# A nanobody against the BRCT domain of a DNA ligase

An isoleucine in a surface loop, next to a tyrosine and a stretch of helical surface, marks this site on the BRCT domain of DNA ligase from Flavobacterium psychrophilum.

Target sequence: VVSNKLLGKIFVVSGVFEIYSRDELKKAIEDNGGKVGSSISAKTNYVIAGQNMGPAKLEKANQLKVSIISESDFSALLTS

Starting nanobody: QVQLQESGGGLVQAGGSLRLSCAASGFTFSNATMGWYRQAPGKEREFVAAINSGGTTLYADSVKGRFTISRDNAKNTVYLQMNSLKPEDTAVYYCAAMVLQRGYFLGYWGQGTQVTVSS

Structure prediction before any mutation:
């Protein structure tokens, strides 16, 4: 870990993206101190949502009050 | 050391155009995803446009059809052509870079350039 900008934050990466690959997003999370979860849970801080994120995952994130952000929103977390 | 230097901001009448530039150094520019964000007074920074290393672009809905992002890898520069400007486009515009550097995927931010659109 070179950066701790995302320390303590848990992310789920869901869908297909325009600018980044899923692997690039996961690497960026981990390289900046965050963790990647495999499913949306109450511990999840952010879902990075791309195209084809289904309505069931959207509803689960809303039910659990998990913040849903785009790939561009995620980039902004790292450039601050 | 990474540097991002924006230029080209200024005062322009609504309907007018401006071209922003961001000169980059200190990283392998051709491998970076470059972007523009903006922040109006009292508001959070918002996404405007991005271009990845392969040339794929993404735009905020509010600027689609009016703004064009481009890059010149030979000059290590990213551009934002802003046409049909509106007063709501008034903001400080920031250049941003997401780059794989020495095995780590890191983000960087410029100092910003003011764009003011008068009615």
């Amino acid at each position: 870990v070179v950066s701790n900008k995302l320390l303590g934050k848990i992310f789920v990466v869901s869908g297909v993206f325009e600018i980044y690959s899923r692997d690039e997003l996961k690497k960026a999370i981990e390289d900046n101190g965050g963790k990647v979860g495999s499913s949306i849970s109450a511990k999840t801080n952010y879902v990075i949502a791309g195209q084809n994120m289904g309505p069931a995952k959207l509803e689960k994130a809303n039910q659990l009050k998990v913040s849903i952000i785009s790939e561009s929103d995620f980039s902004a977390l790292l450039t601050s | 050391q990474v540097q991002l230097q924006e230029s080209g901001g200024g005062l322009v009448q609504a309907g007018g155009s401006l071209r922003l530039s961001c000169a980059a150094s200190g990283f392998t520019f051709s491998n970076a995803t470059m972007g523009w964000y903006r922040q109006a007074p009292g508001k959070e920074r918002e996404f405007v446009a991005a271009i990845n290393s392969g040339g794929t672009t993404l735009y905020a809905d509010s600027v689609k059809g009016r703004f064009t992002i481009s890059r010149d890898n030979a000059k290590n520069t990213v551009y934002l052509q802003m046409n049909s400007l509106k007063p709501e486009d008034t903001a400080v515009y920031y250049c941003a870079a997401m780059v794989l550097q020495r095995g780590y995927f890191l983000g960087y931010w410029g100092q910003g350039t003011q764009v003011t659109v008068s009615s």

All structures and outcomes here come from comparing computed models, and none is measured. Numbering runs sequentially along each chain, not by an antibody scheme.

At the start, the binder's Thr33, Ala50, Asn52 and Leu58 gather around target Ile19. Its framework meets target Ser72, Ala76 and Thr79, while CDR3 lies along the target helix spanning Glu24 to Asn32. Each candidate is built on, and compared with, the template, meaning the best design so far.

## N52R/L58D

Introduced into this binder, N52R/L58D is a predicted setback for binding. Both original CDR2 residues rest against target Ile19, and Asn52 also hydrogen-bonds to its backbone. The candidate has no reliable pose, perhaps because two charges make poor neighbours for a hydrophobic side chain.

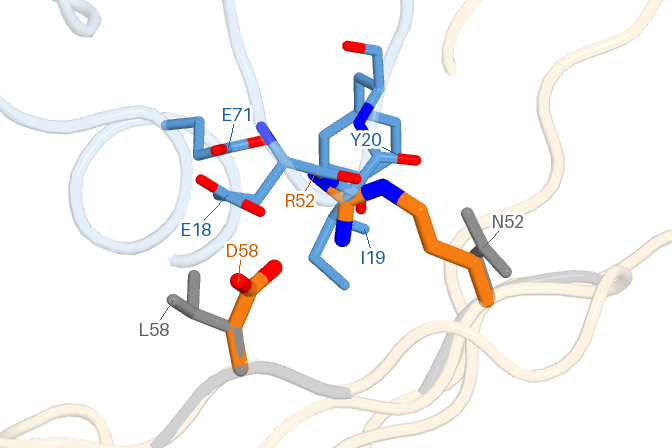
N52R/L58D overlaid on the template's pose, with old side chains gray, new ones orange, and target Glu18, Ile19, Tyr20 and Glu71 blue. Here and below, any dashes link polar atoms that lie close in one sampled model; a bond that most other predictions lack is treated as absent in the text.

## T56W/L58V

Under T56W/L58V, the modelled interface becomes weaker. In CDR2, Thr56 only grazes target Glu18 and Ile19. Tryptophan may crowd that loop while the shorter valine withdraws from it, but the pose is too uncertain to tell.

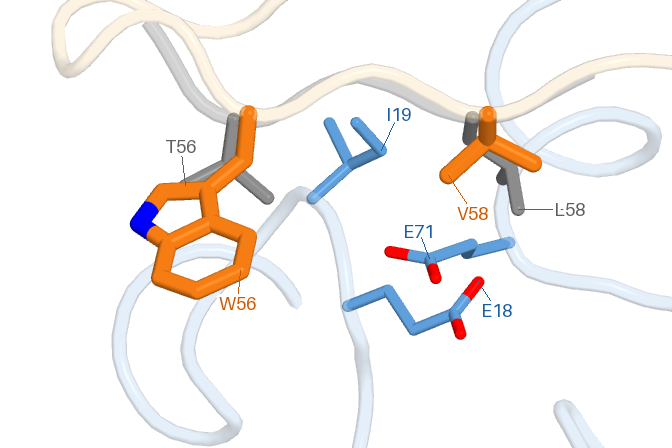
T56W/L58V beside target Glu18, Ile19 and Glu71.

## T33W/F105L

With T33W/F105L, the binder is expected to hold the target less firmly. Thr33 in CDR1 sits against target Ile19 and Tyr20, and Phe105 in CDR3 spans that tyrosine and the helix. No dependable arrangement emerges. Tryptophan may be too bulky here, though neither change is isolated.

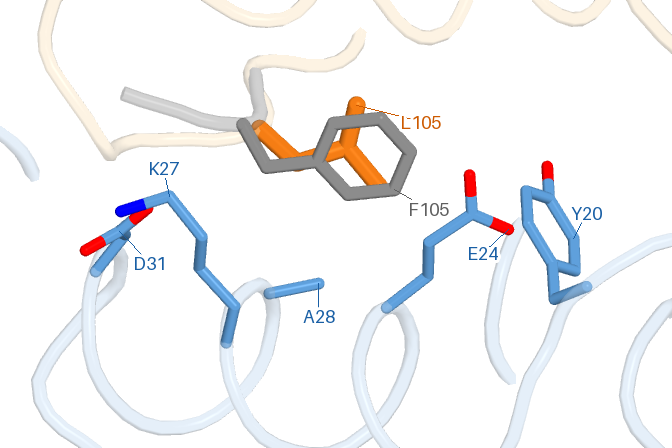
F105L overlaid on the template's pose, near target Tyr20, Glu24, Lys27 and Ala28.

## T57V/G107V

The prediction for T57V/G107V is that it binds worse. Thr57 in CDR2 skims target Ile19, and Gly107 in CDR3 skims target Lys5, Leu78 and Thr79. The candidate's placement is unresolved; valine might forbid a backbone shape that glycine allows.

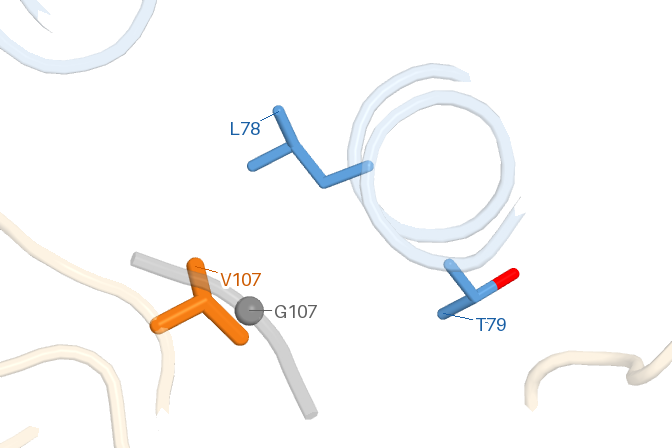
G107V near target Leu78 and Thr79.

## V99A/F105L

All told, V99A/F105L is predicted to bind far more strongly, and it becomes the template. In CDR3, Leu105 keeps the packing against target Glu24, Lys27 and Ala28 and the backbone hydrogen bonds to target Asp31 and Asn32. It gives up target Tyr20, and binder Leu106 leaves target Val2. Position 99 has no lasting contact before or after.

The contacts alone don't explain the gain. Leucine may fit the helix better, or alanine may help the loop settle. F105L also appears in T33W/F105L, so suspicion there shifts toward the tryptophan.

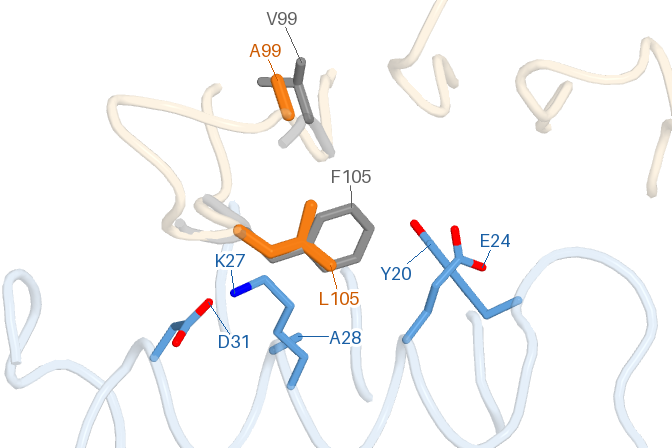
V99A/F105L with target Tyr20, Glu24, Lys27, Ala28 and Asp31.

## L58K/Y104K

In the presence of L58K/Y104K, computed binding appears greatly diminished. Leu58 covers target Ile19, while Tyr104 in CDR3 lies against target Val2 and Asp31. With two lysines the binder finds no convincing pose, possibly because nonpolar packing suffers in both places.

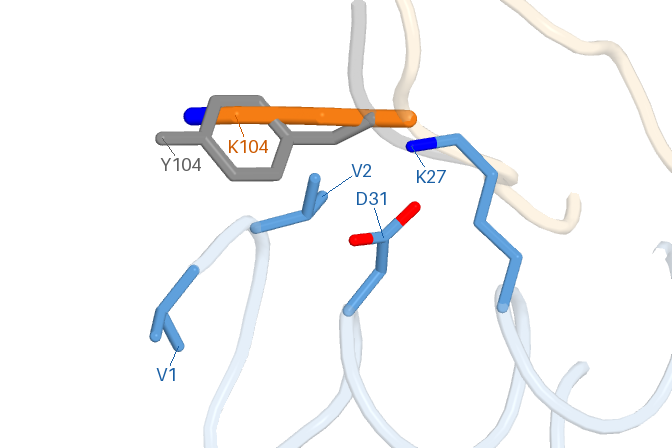
Y104K near target Val1, Val2, Lys27 and Asp31.

## L105I/L106V

L105I/L106V is a setback for predicted binding. Ile105 keeps leucine's helix contacts, and its CDR3 neighbours even add some, Val106 with target Val2 and Tyr104 with target Val1. Nothing there accounts for the loss, although β-branched residues could strain the loop.

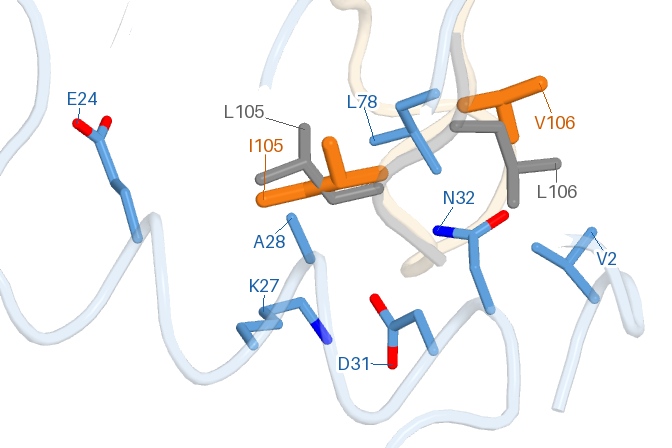
L105I/L106V with target Val2, Glu24, Lys27, Ala28 and Asp31.

## M98F/Y104R

Under M98F/Y104R, the interface is expected to become much weaker. Met98 in CDR3 lies among target Tyr20, Ser75 and Leu78, where a rigid ring may fit less well than a flexible chain. Arginine also replaces the tyrosine facing target Val2 and Asp31, and without a trustworthy pose neither change can be singled out.

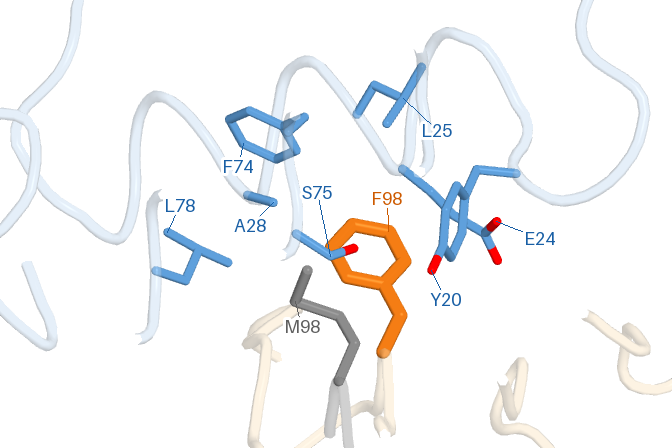
M98F among target Tyr20, Ala28, Phe74, Ser75 and Leu78.

## L58I/Y108M

With L58I/Y108M, the modelled binder holds the target far less firmly and has no well-defined position. Tyr108 in CDR3 merely brushes target Leu78 and Thr79, but may support its own loop. Alternatively, moving the branch point at position 58 may spoil the fit to target Ile19.

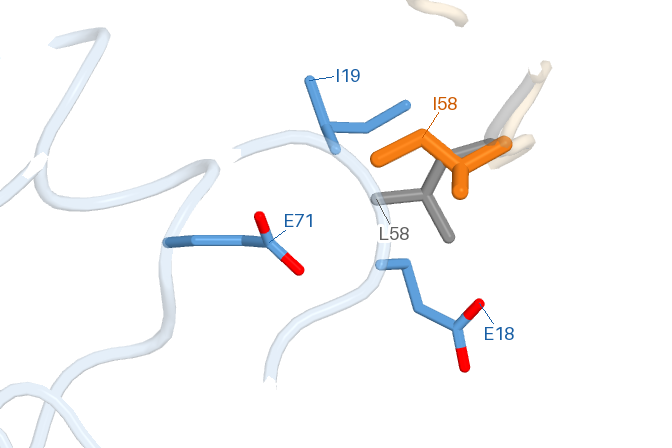
L58I overlaid on the template's pose, beside target Glu18, Ile19 and Glu71.

## L58P/L105I

For L58P/L105I, the computed verdict is much worse binding. Ile105 retains the helix contacts and Pro58 still touches target Ile19, but binder Ala50 and Asn52 no longer pack against it. Proline plausibly distorts CDR2, though L105I, present in an earlier setback, may contribute.

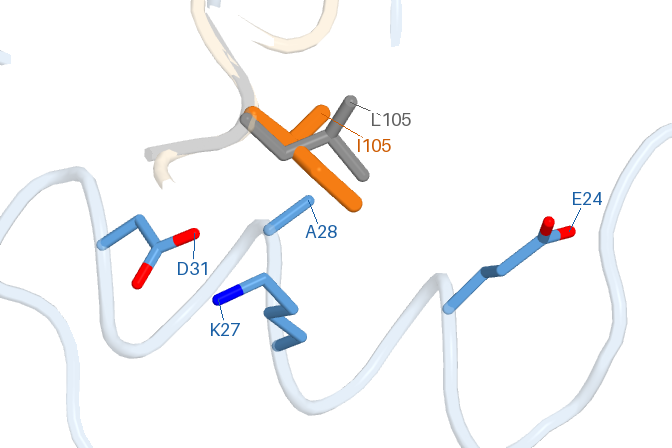
L105I against target Glu24, Lys27, Ala28 and Asp31.

## T33V/G107N

Overall, T33V/G107N is predicted to bind far more weakly, with no settled pose. Valine removes the Thr33 hydroxyl beside target Ile19 and Tyr20. In this template the Gly107 backbone hydrogen-bonds to target Lys5, and adding a side chain could disturb that geometry.

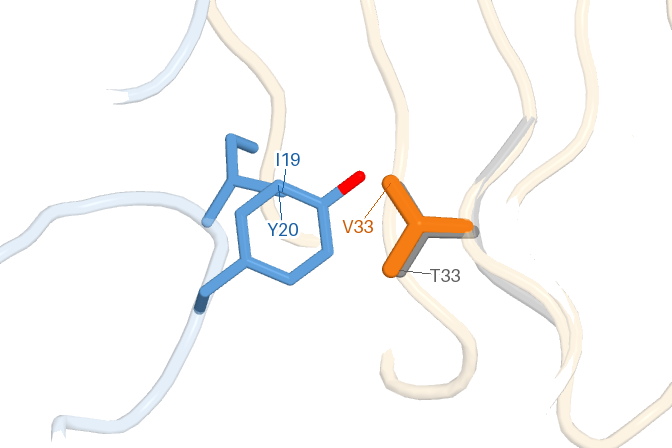
T33V overlaid on the template's pose, beside target Ile19 and Tyr20.

## Q101V/Y104K

With Q101V/Y104K present, modelled binding appears enhanced, and this candidate becomes the template. Position 101 in CDR3 makes no persistent contact either way. Lys104 loses tyrosine's contact with target Val2 but stays against target Asp31.

A positive charge may suit that acidic neighbour, although no salt bridge appears and Val101 could be helping indirectly. The earlier L58K/Y104K loss therefore probably does not come from Lys104 alone.

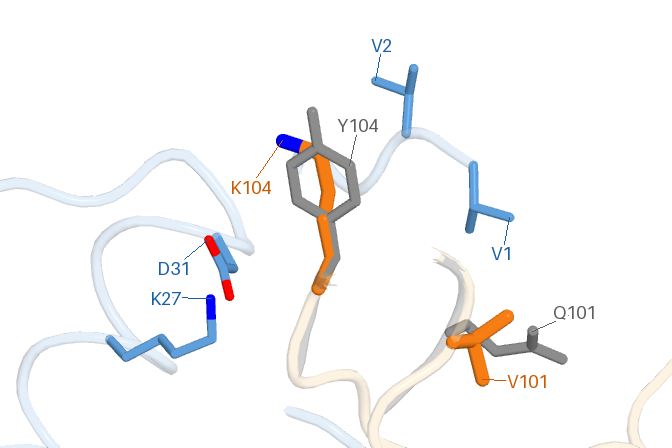
Q101V/Y104K with target Val1, Val2, Lys27 and Asp31.

## N52D/A97E

Introduced into this template, N52D/A97E is a large predicted setback, and the binder cannot be placed reliably. Aspartate lacks the amide donor that Asn52 may offer the backbone of target Ile19, and target Glu18 could repel it. Glutamate adds bulk and charge in CDR3, where Ala97 scarcely reaches target Thr79.

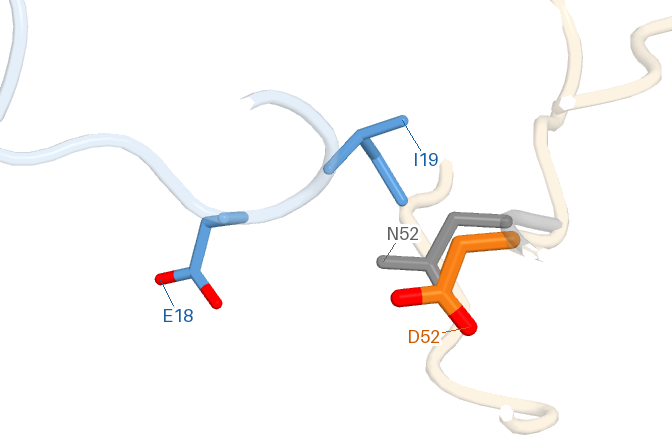
N52D overlaid on the template's pose, near target Glu18 and Ile19.

## L58K/L105Y

Under L58K/L105Y, the computed interface becomes weaker. Yet Lys58 forms salt bridges with target Glu18 and Glu71, Tyr105 reaches target Tyr20, and binder Trp109 gains a hydrogen bond to target Thr79. Binder Met98, however, loses target Ala28. The ring may displace the methionine, or the salt bridges may not repay the cost of stripping water from the charges.

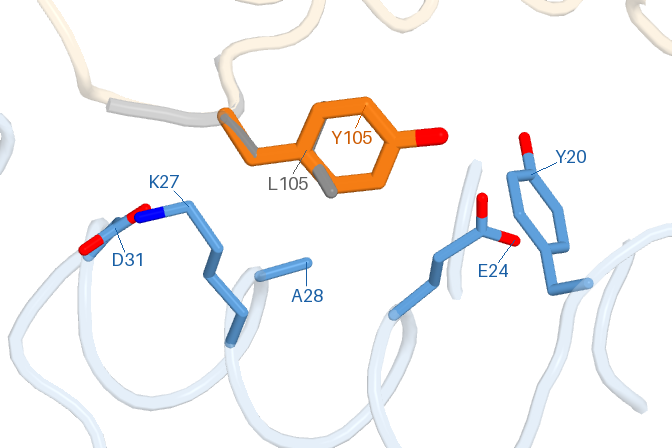
L105Y against target Tyr20, Glu24, Lys27 and Ala28.

## A50I/M98W

With A50I/M98W, the binder's predicted hold is less firm. Ile50 in CDR2 adds contact with target Ser72. Trp98 hydrogen-bonds to the backbone of target Ser75 and reaches Thr79, but leaves target Tyr20 and Ala28. Despite further gains at the edges, binder Thr33 and Asn52 lose their packing against target Ile19, and binder Leu58 loses target Glu18. The extra bulk seems to lever the binder off that loop.

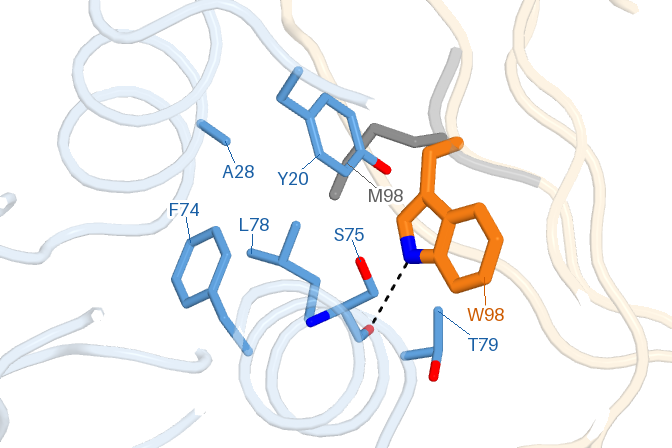
M98W among target Tyr20, Ala28, Ser75, Leu78 and Thr79.

## N52I/A96H

The expectation for N52I/A96H is much worse binding. Isoleucine's side chain cannot hydrogen-bond to the backbone of target Ile19, and histidine may crowd the base of CDR3 near target Thr79. Both explanations are tentative, since no credible pose emerges.

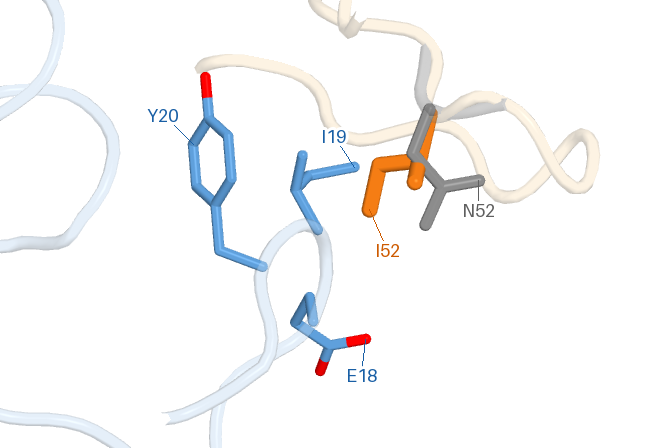
N52I overlaid on the template's pose, beside target Glu18, Ile19 and Tyr20.

## M98F/A99P

All told, M98F/A99P binds far more weakly in the model. Like tryptophan, Phe98 trades target Tyr20 and Ala28 for Thr79. Binder Leu105 also loses target Glu24 and Lys27, suggesting that the ring, the proline or both reshape CDR3, although Pro99 itself makes no stable contact.

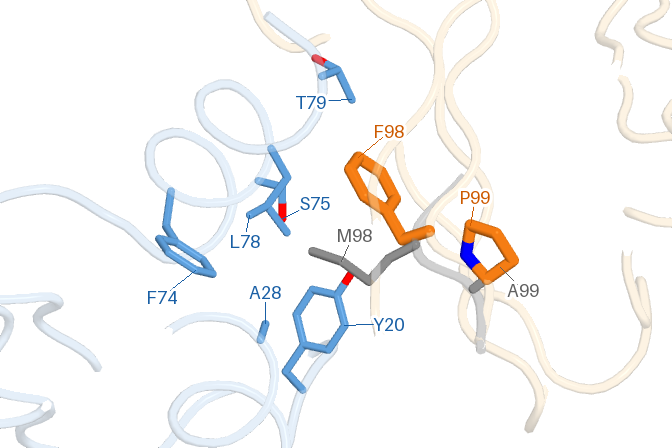
M98F/A99P with target Tyr20, Ala28, Ser75, Leu78 and Thr79.

## What this target wants from a binder

The best design carries V99A/Q101V/Y104K/F105L. Its interface is confidently modelled, and it is predicted to bind far better than the start.

Final sequence: QVQLQESGGGLVQAGGSLRLSCAASGFTFSNATMGWYRQAPGKEREFVAAINSGGTTLYADSVKGRFTISRDNAKNTVYLQMNSLKPEDTAVYYCAAMALVRGKLLGYWGQGTQVTVSS

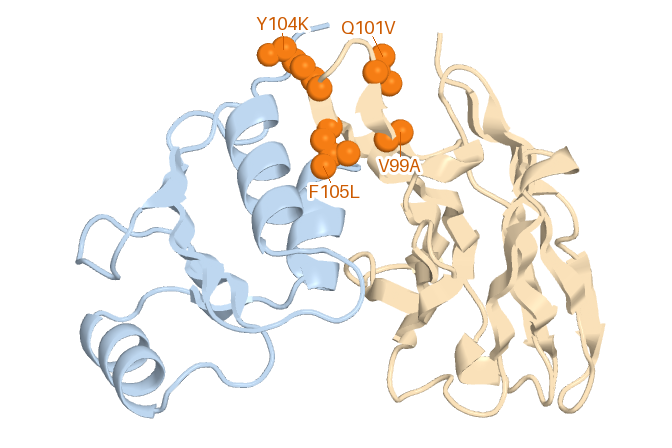
The final complex, with the target pale blue, the binder pale orange and side chains that differ from the start as orange spheres.

Around target Ile19, the predictions favor modest, uncharged binder side chains: Thr33, Ala50, a hydrogen-bonding Asn52 and Leu58. Framework aromatics support the interface, with Tyr37 and Phe47 on target Ser72 and Trp109 on target Thr79 and Ser80, though no candidate varies them.

In CDR3, they favor a flexible Met98 spanning target Tyr20, Ala28, Ser75 and Leu78, and Leu105 against the helix. The backbones of binder Gly103, Leu105 and Gly107 supply hydrogen bonds. Leu105 is favored together with Ala99, and Lys104, beside target Asp31, together with Val101, so credit belongs to the pairs.

The paired changes argue against bulk or charge around target Ile19, aromatic rings at binder position 98, proline at 58 or 99, and any side chain at 107. Extra contacts, even salt bridges, do not by themselves make a better predicted binder.